The target was an RNA-binding S4 domain-containing protein from Pseudomonadota.

Target sequence: MPASHSQTAPGATQRLDLWLWYARLFKTRRLAAHAVQGGKVHLNDQRVKAAHVVRVEDALSVSRSGYTLRLTVRALPLRRGPAAEAEQCYEETAASRAQRETVAEQQRLAAACMPRSAERPTRQGRRELRRLRGRE

Starting binder sequence: HSLGFSEEEMERILEEAGGDDAEAVFNKLYQRLYERHPGASAEELLEKLRRVVEHYRPLFIRYGYSEEEIERMLREFVRIVREANQ

Computed backbone of the complex, before any changes:
């Protein structure tokens, strides 16, 4: 039998917006519902309404900043539990994970590497950073 | 207006970020600060970012970001930007 944090009945369903929130794919249920209504979430390759239900083994795609998260529903949790419990609710495809990790690294590097080549900021800022880090 | 970000602009950024980690929000804020302050050093931009995040901390909380997530992710973001600009 499944653990108490997930529904136990074969063929069980759950509202898509609630599942998205319980699985920690959105920070609030309102944000999850808004994303579904705005077409950022597809169920089995179809745009659906937030009240539409999901089942175990359904395929979901969720549009993010710069990539699309692709996953299979593995459980229907009974509450929004801790992150470790939420991660058990779905399985992300290997391709989706690879793209997500690449985009995240590119975003991290892009922000960190916004130089002004010939117009770099003053050396004063670098000296202060070196001083704070013990490199005088 | 806090460092050029109205509450309405911040709400739009947070709504668009939806389920993204706080790092994604910080990237958007940093990019806009970068564009709006062409003479600023990376350290000056990071200081502006800290002040924006501090000013709008209650709004982040309302949009589902925890205090721990905000602080942890901001520290990591600052560390990465500083290391990249050494």
């Amino acid at each position: 039998m499944p653990a108490s944090h997930s529904q136990t009945a074969p063929g069980a369903t759950q509202r898509l917006d609630l599942w998205l929130w319980y699985a920690r794919l959105f920070k609030t249920r309102r944000l999850a519902a808004h994303a579904v209504q705005g077409g950022k979430v597809h169920l089995n390759d179809q745009r659906v309404k937030a009240a539409h239900v999901v089942r175990v083994e359904d395929a979901l795609s969720v549009s993010r900043s710069g990539y699309t998260l692709r996953l299979t529903v593995r459980a229907l949790p009974l509450r929004r539990g801790p992150a470790a419990e939420a991660e058990q609710c779905y399985e992300e495809t290997a391709a989706s994970r690879a793209q997500r990790e690449t985009v995240a690294e590119q975003q991290r590097l892009a922000a960190a590497c916004m130089p002004r080549s010939a117009e770099r900021p003053t050396r004063q800022g670098r000296r202060e950073l070196r001083r704070l880090r013990g490199r005088e | 207006h806090s460092l050029g970000f109205s509450e309405e602009e911040m709400e739009r950024i947070l709504e668009e970020a939806g389920g993204d980690d706080a790092e994604a929000v910080f990237n958007k804020l940093y990019q806009r600060l970068y564009e709006r302050h062409p003479g600023a050093s990376a350290e000056e931009l990071l200081e502006k970012l800290r002040r924006v995040v501090e000013h709008y901390r209650p709004l982040f909380i309302r949009y589902g970001y925890s205090e721990e997530e905000i602080e942890r992710m901001l520290r990591e973001f600052v560390r990465i930007v500083r290391e990249a600009n050494q």

All structures and binding effects described here were computed rather than measured, so however plausible, they remain predictions.

## Variant 1: N27→L

In the starting design, the first parent, binder N27 in helix 2 grazed target Q107 and A111. Predicted affinity was essentially unchanged with leucine, and the parent was kept. Leucine packed against both residues, but the closer fit alone brought no clear gain.

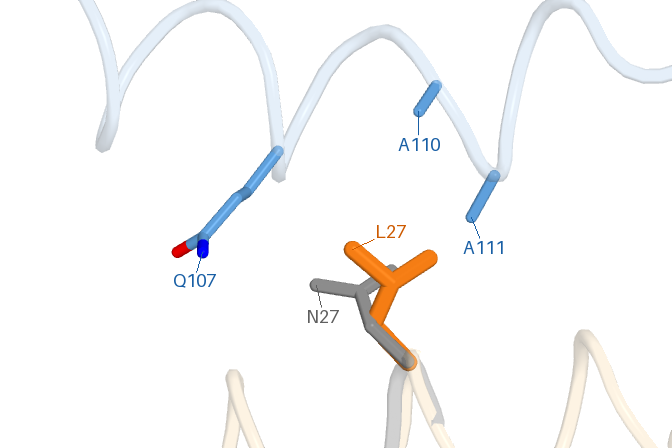
N27→L by target Q107, A110 and A111, with the old binder overlaid on the new pose (old side chain gray, new orange, target blue). Each close-up shows one of several predicted models, with close polar atoms joined by dashes; some don't hold up in repeat predictions, and the text doesn't count them.

## Variant 2: Y65→D/V81→K

Binder loop residue Y65 lay against target K27, while V81 in helix 4 had no stable contact. The pair was computed to be strongly unfavorable and was dropped. No reliable pose emerged, and either substitution could have been responsible.

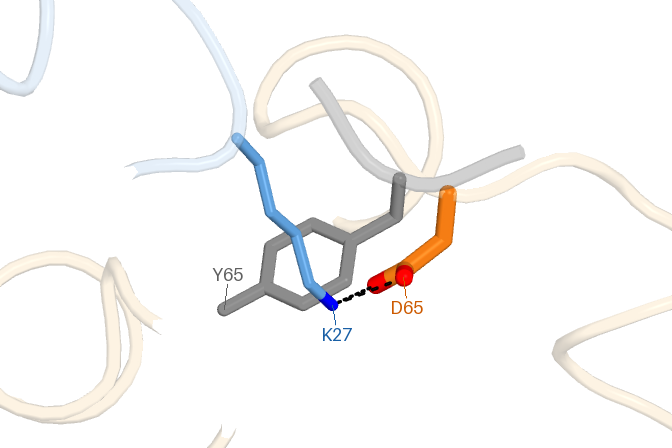
Y65→D with target K27.

## Variant 3: Y65→I

Here only the tyrosine against target K27 was replaced. Predicted affinity fell sharply, and the binder could not be placed with confidence. Hydrophobicity alone was apparently insufficient at this position.

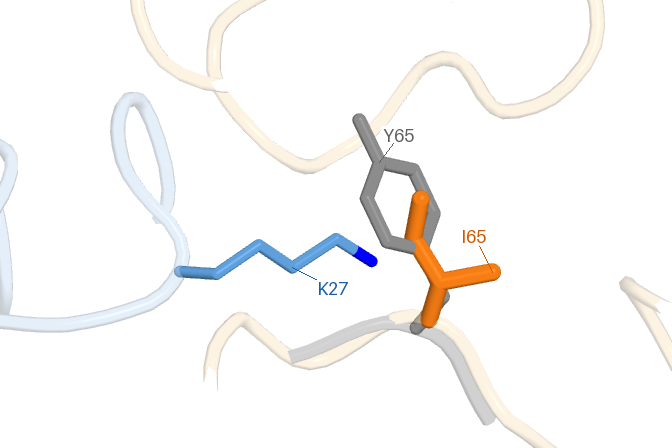
Y65→I with target K27.

## Variant 4: Y65→Q

The same tyrosine, still resting on target K27 in the parent, became glutamine. This variant was far inferior by the score and had no dependable pose. Acidic, aliphatic and amide replacements had all been rejected, suggesting that the lysine favored an aromatic face to lie along.

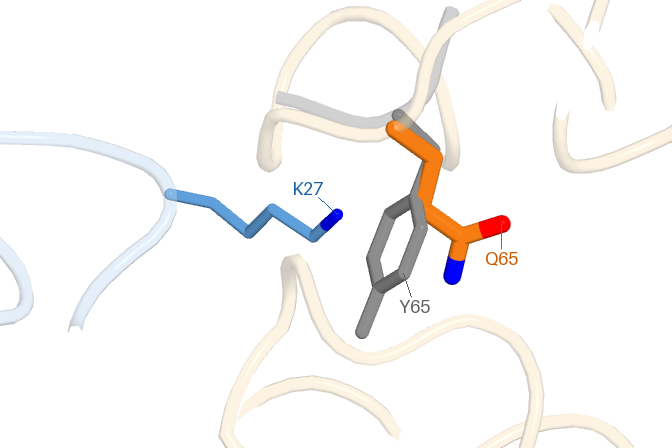
Y65→Q with target K27, the variant overlaid on the parent's pose.

## Variant 5: E15→L

Binder E15 in helix 1 only brushed target L31. The substitution was computed to be neutral and was not retained. In a shifted pose, leucine met target H34 and binder L45 reached target R116, while binder I80 left target R108. Gains and losses may have cancelled.

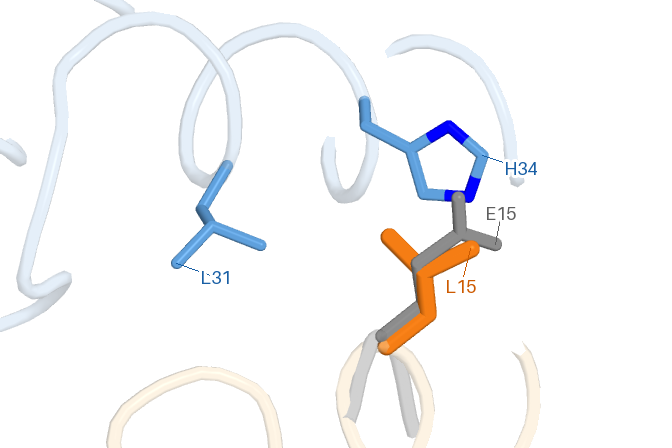
E15→L by target L31 and H34, with the old binder overlaid on the new pose.

## Variant 6: E23→R

Binder E23 in helix 2 made marginal contact with target R108. With arginine, predicted affinity held steady, and the parent stayed. The new side chain only skimmed target Q107 and R108, although binder N27 gained a hydrogen bond to the Q107 backbone. Charge at this position seemed to matter little.

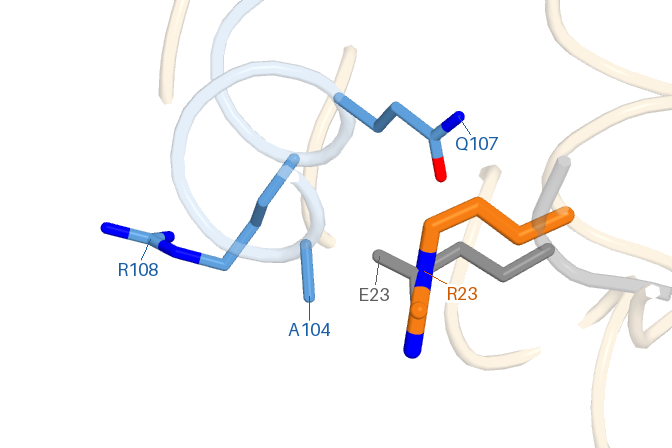
E23→R by target A104, Q107 and R108.

## Variant 7: A40→R

Binder loop residue A40 had no consistent partner on the target. The variant was level with the parent by the score and was set aside. A backbone hydrogen bond to target R116 appeared, and binder E23 packed on target R108, evidently without net benefit.

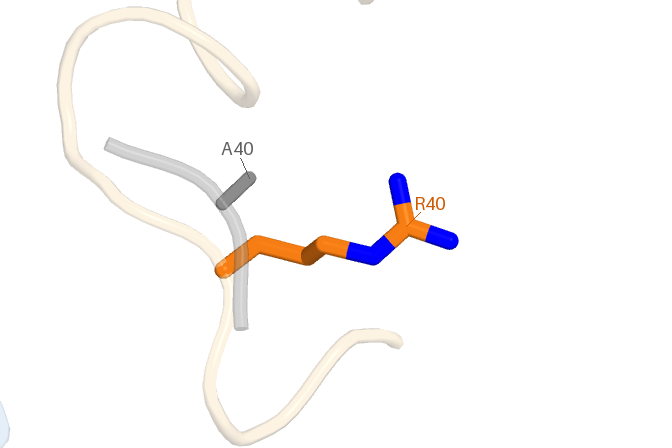
A40→R, with no target residue near enough to draw.

## Variant 8: E15→I/N27→L

Binder E15 lightly touched target L31, as binder N27 did target Q107 and A111. Predicted affinity rose, and this variant became the parent. I15 packed on target L31 and H34, and L27 on target Q107 and A111. Binder A42 also gained a backbone hydrogen bond with target S117, and binder L45 met target R116.

Nonpolar side chains probably suited these partly hydrophobic helical surfaces. However, N27→L alone had been neutral and E15→I was never tried alone, so the gain could have come from the isoleucine or the combination.

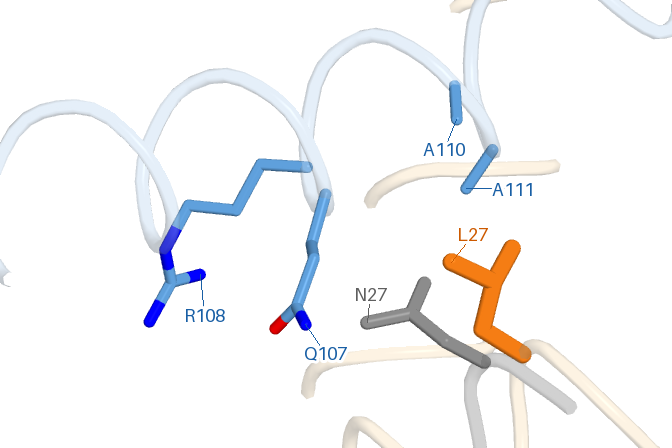
N27→L by target Q107, R108, A110 and A111.

## Variant 9: Y34→I/G39→S

Binder Y34 in helix 2 packed on target M114 and R116, with a backbone hydrogen bond to the latter, and binder loop residue G39 grazed R116. The variant was inferior by the score and was discarded.

I34 kept only M114, and S39 had no lasting contact. The pose moved, separating binder I15, Y30 and H37 from target L31, M114 and R116 respectively, despite a new salt bridge from binder D20 to target R64. Either the shorter side chain or a less flexible loop could have been the cause.

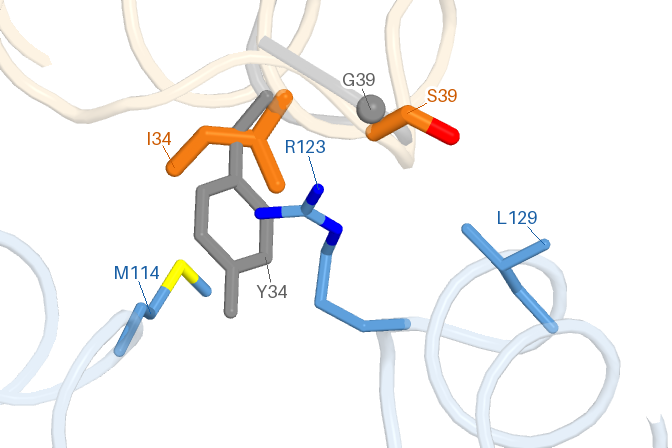
Y34→I/G39→S by target M114, R123 and L129, with the old binder overlaid on the new pose.

## Variant 10: R32→M

Binder R32 in helix 2 did not engage the target consistently. Methionine left predicted affinity about the same and was not adopted. It found no partner either, as expected for a position outside the interface.

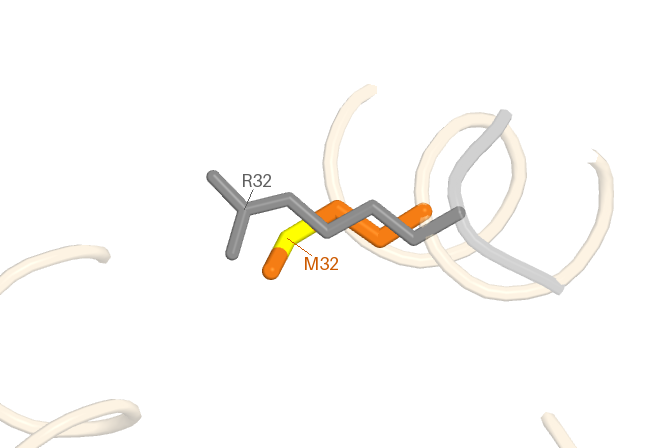
R32→M, with no target residue near enough to draw.

## Variant 11: E23→F

In the current parent, binder E23 packed against target R108 and formed a salt bridge with it. Phenylalanine was computed to be strongly favorable, giving a new parent.

The ring lay on target Q107 and R108. The pose shifted, and binder Y34, H37 and A40 lost their backbone hydrogen bonds to target R116. A broad aromatic face against these long side chains, perhaps with a cation–π interaction, was apparently worth more than either charge tried here.

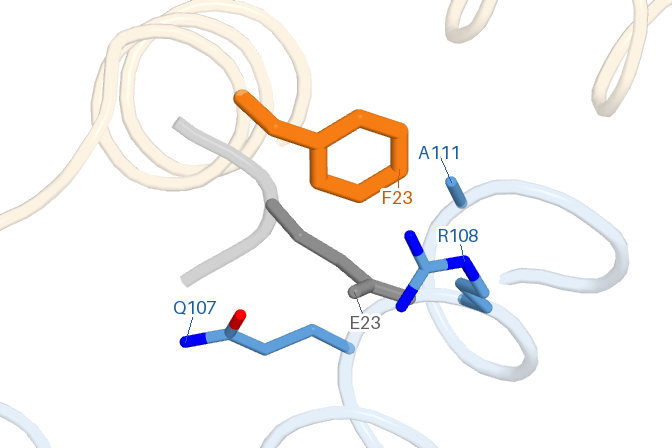
E23→F by target Q107, R108 and A111.

## Variant 12: F23→H/E69→L

Binder F23 covered target Q107 and R108, and binder E69 in helix 4 formed a salt bridge with target K27. Predicted affinity fell steeply, so both were kept. The variant had no trustworthy pose. It combined a smaller, more polar ring with a lost charge pair, and their effects could not be separated.

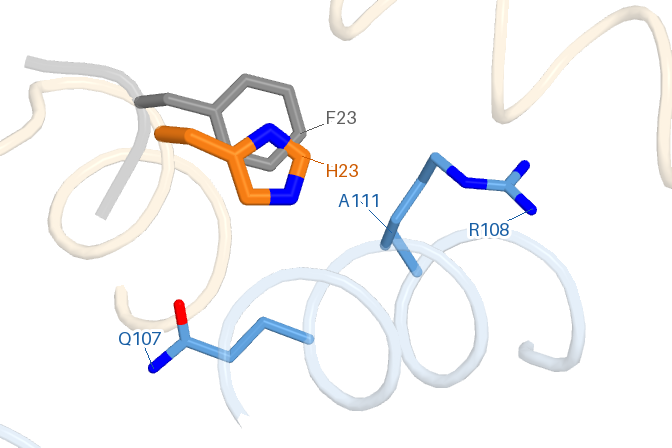
F23→H by target Q107, R108 and A111.

## Variant 13: E69→K

This substitution reversed the charge of the binder glutamate paired with target K27. Far inferior by the score, the variant was rejected. No reliable pose was found, plausibly because repulsion between lysines had replaced attraction.

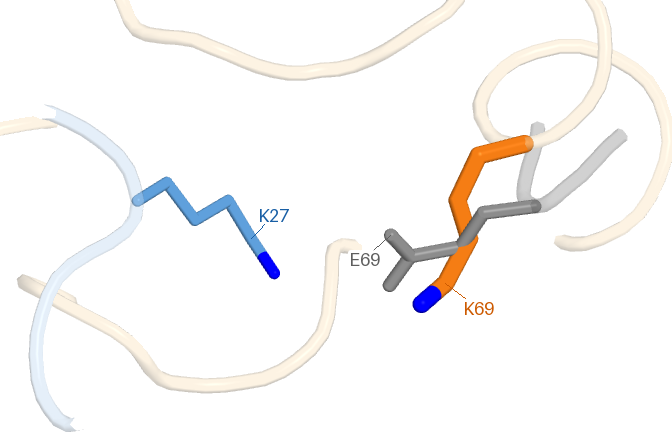
E69→K with target K27.

## Variant 14: L27→N/R75→E

Binder L27 sat against target Q107, A110 and A111, whereas binder R75 in helix 4 had no regular contact. Together the substitutions were computed to be highly unfavorable and were dropped. The pose changed, asparagine merely grazed Q107 and A111, and E75 found no partner. Lost leucine packing was a likely cause, though R75→E may have contributed.

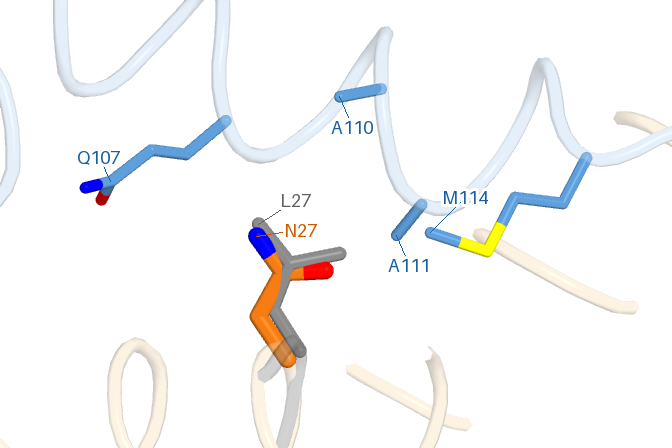
L27→N by target Q107, A110, A111 and M114.

## Variant 15: V81→L

Binder V81 now packed on target A111. Predicted affinity fell with leucine, so valine stayed. Leucine still touched A111, but the pose shifted, and binder H37, P38 and A40 gained backbone hydrogen bonds to target R116. The extra bulk may have disturbed a close fit that those bonds could not make up for.

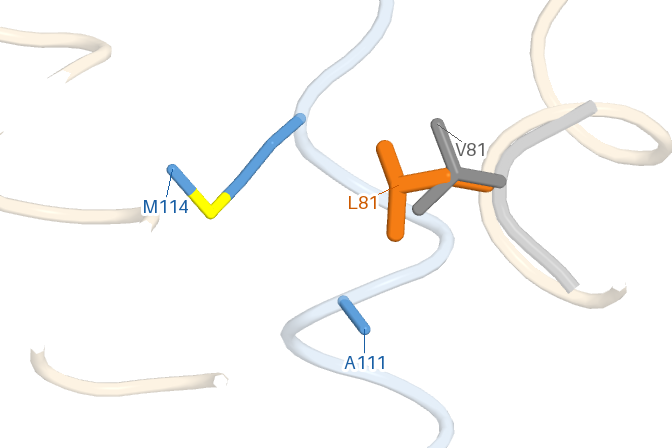
V81→L by target A111 and M114, with the old binder overlaid on the new pose.

## Variant 16: E69→G

Glycine removed the binder side chain that bridged to target K27. The result was inferior by the score and was not kept. G69 had no stable contact, and in the altered pose binder I15 left target L31, while binder Y34, H37 and A40 regained backbone hydrogen bonds to target R116. Losing the charge seemed less costly than reversing it, although glycine may also have loosened the helix.

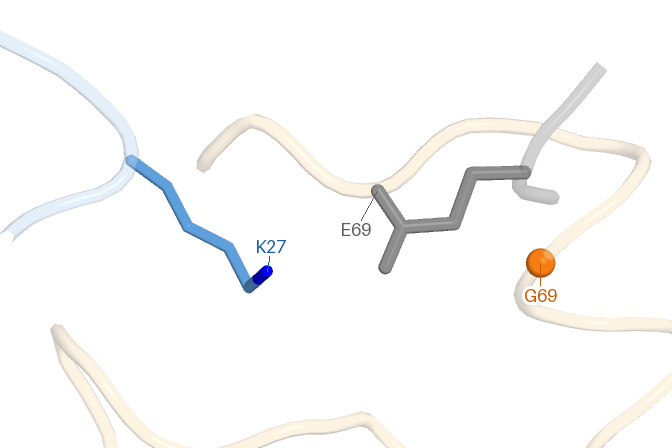
E69→G with target K27.

## Variant 17: R50→E

Binder R50 in helix 3 had no persistent contact with the target. Glutamate was computed to be favorable, and the variant became the parent. E50 had no partner either, though binder Y34 gained a hydrogen bond to the target M114 backbone. Contacts at position 50 did not explain the gain; a more negative binder may have suited this arginine- and lysine-rich target.

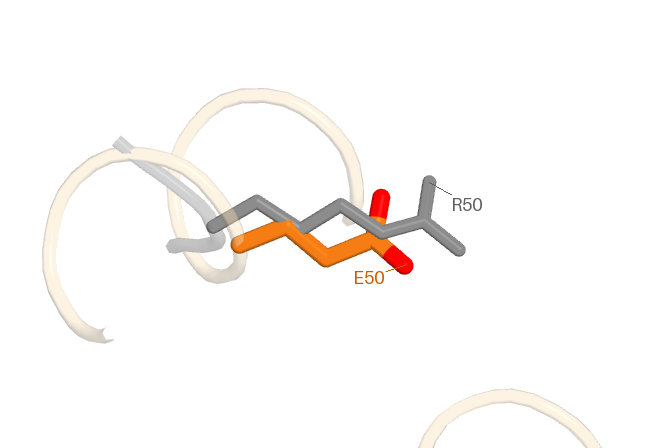
R50→E, with no target residue near enough to draw.

## Variant 18: D20→N

Binder loop residue D20 formed a hydrogen bond with target S65. With asparagine, predicted affinity fell, and the parent was retained. N20 only brushed target K27, R64 and S65. Binder E16 and Y34 lost hydrogen bonds involving target K40 and M114 respectively, while binder N85 gained one to the target R116 backbone. The carboxylate probably fitted these basic surroundings better than an amide.

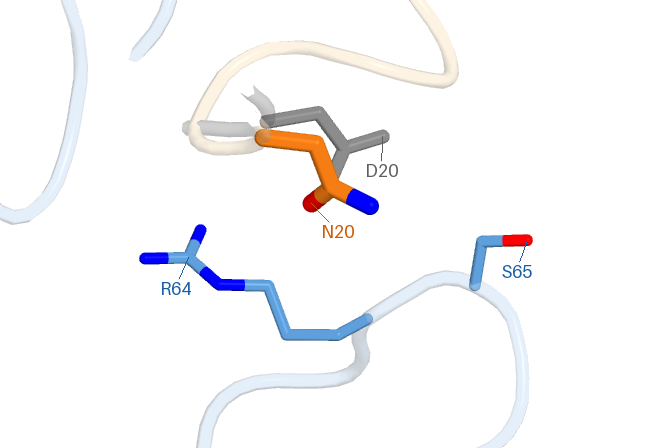
D20→N by target R64 and S65.

## What the predictions favored

The best design was variant 17, carrying E15→I/E23→F/N27→L/R50→E. It was far superior to the start by the score, and its interface was modelled with confidence.

Final sequence: HSLGFSEEEMERILIEAGGDDAFAVFLKLYQRLYERHPGASAEELLEKLERVVEHYRPLFIRYGYSEEEIERMLREFVRIVREANQ

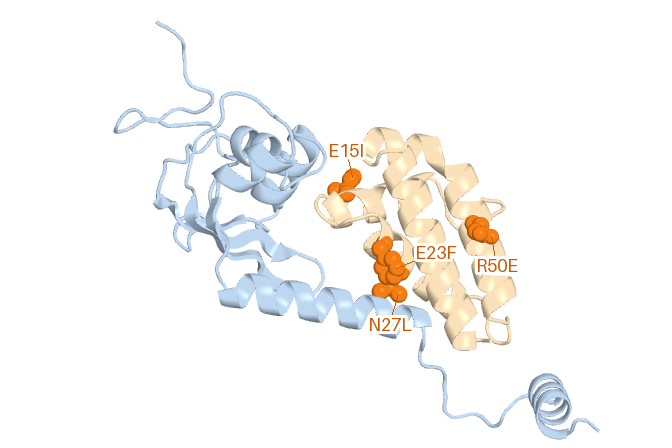
The final complex, with the target pale blue, the binder pale orange and the side chains changed from the start as orange spheres.

The predictions favored nonpolar packing along the target stretch from Q107 to M114. Binder position 23 did best with an aromatic ring on Q107 and R108, alongside leucine at 27 and a compact valine at 81 against A111. Binder Y30, Q31 and Y34 covered target M114, and F77, I80 and A84 completed the patch, though of these only Y34 was varied, and never alone. Binder I15 packed on target L31 and H34.

Target K27 was best served by an aromatic residue at binder position 65 and an acid at 69. Aspartate was preferred at binder position 20, beside target S65. Binder E16 and E76 paired with target K40 and R108 but were untested, and glutamate at 50 helped without direct contact.

The predictions argued against replacing binder Y65 with a nonaromatic residue, removing or reversing the charge at 69, neutralizing D20 or enlarging V81. They also gave no reason to trade helical packing for backbone hydrogen bonds to target R116.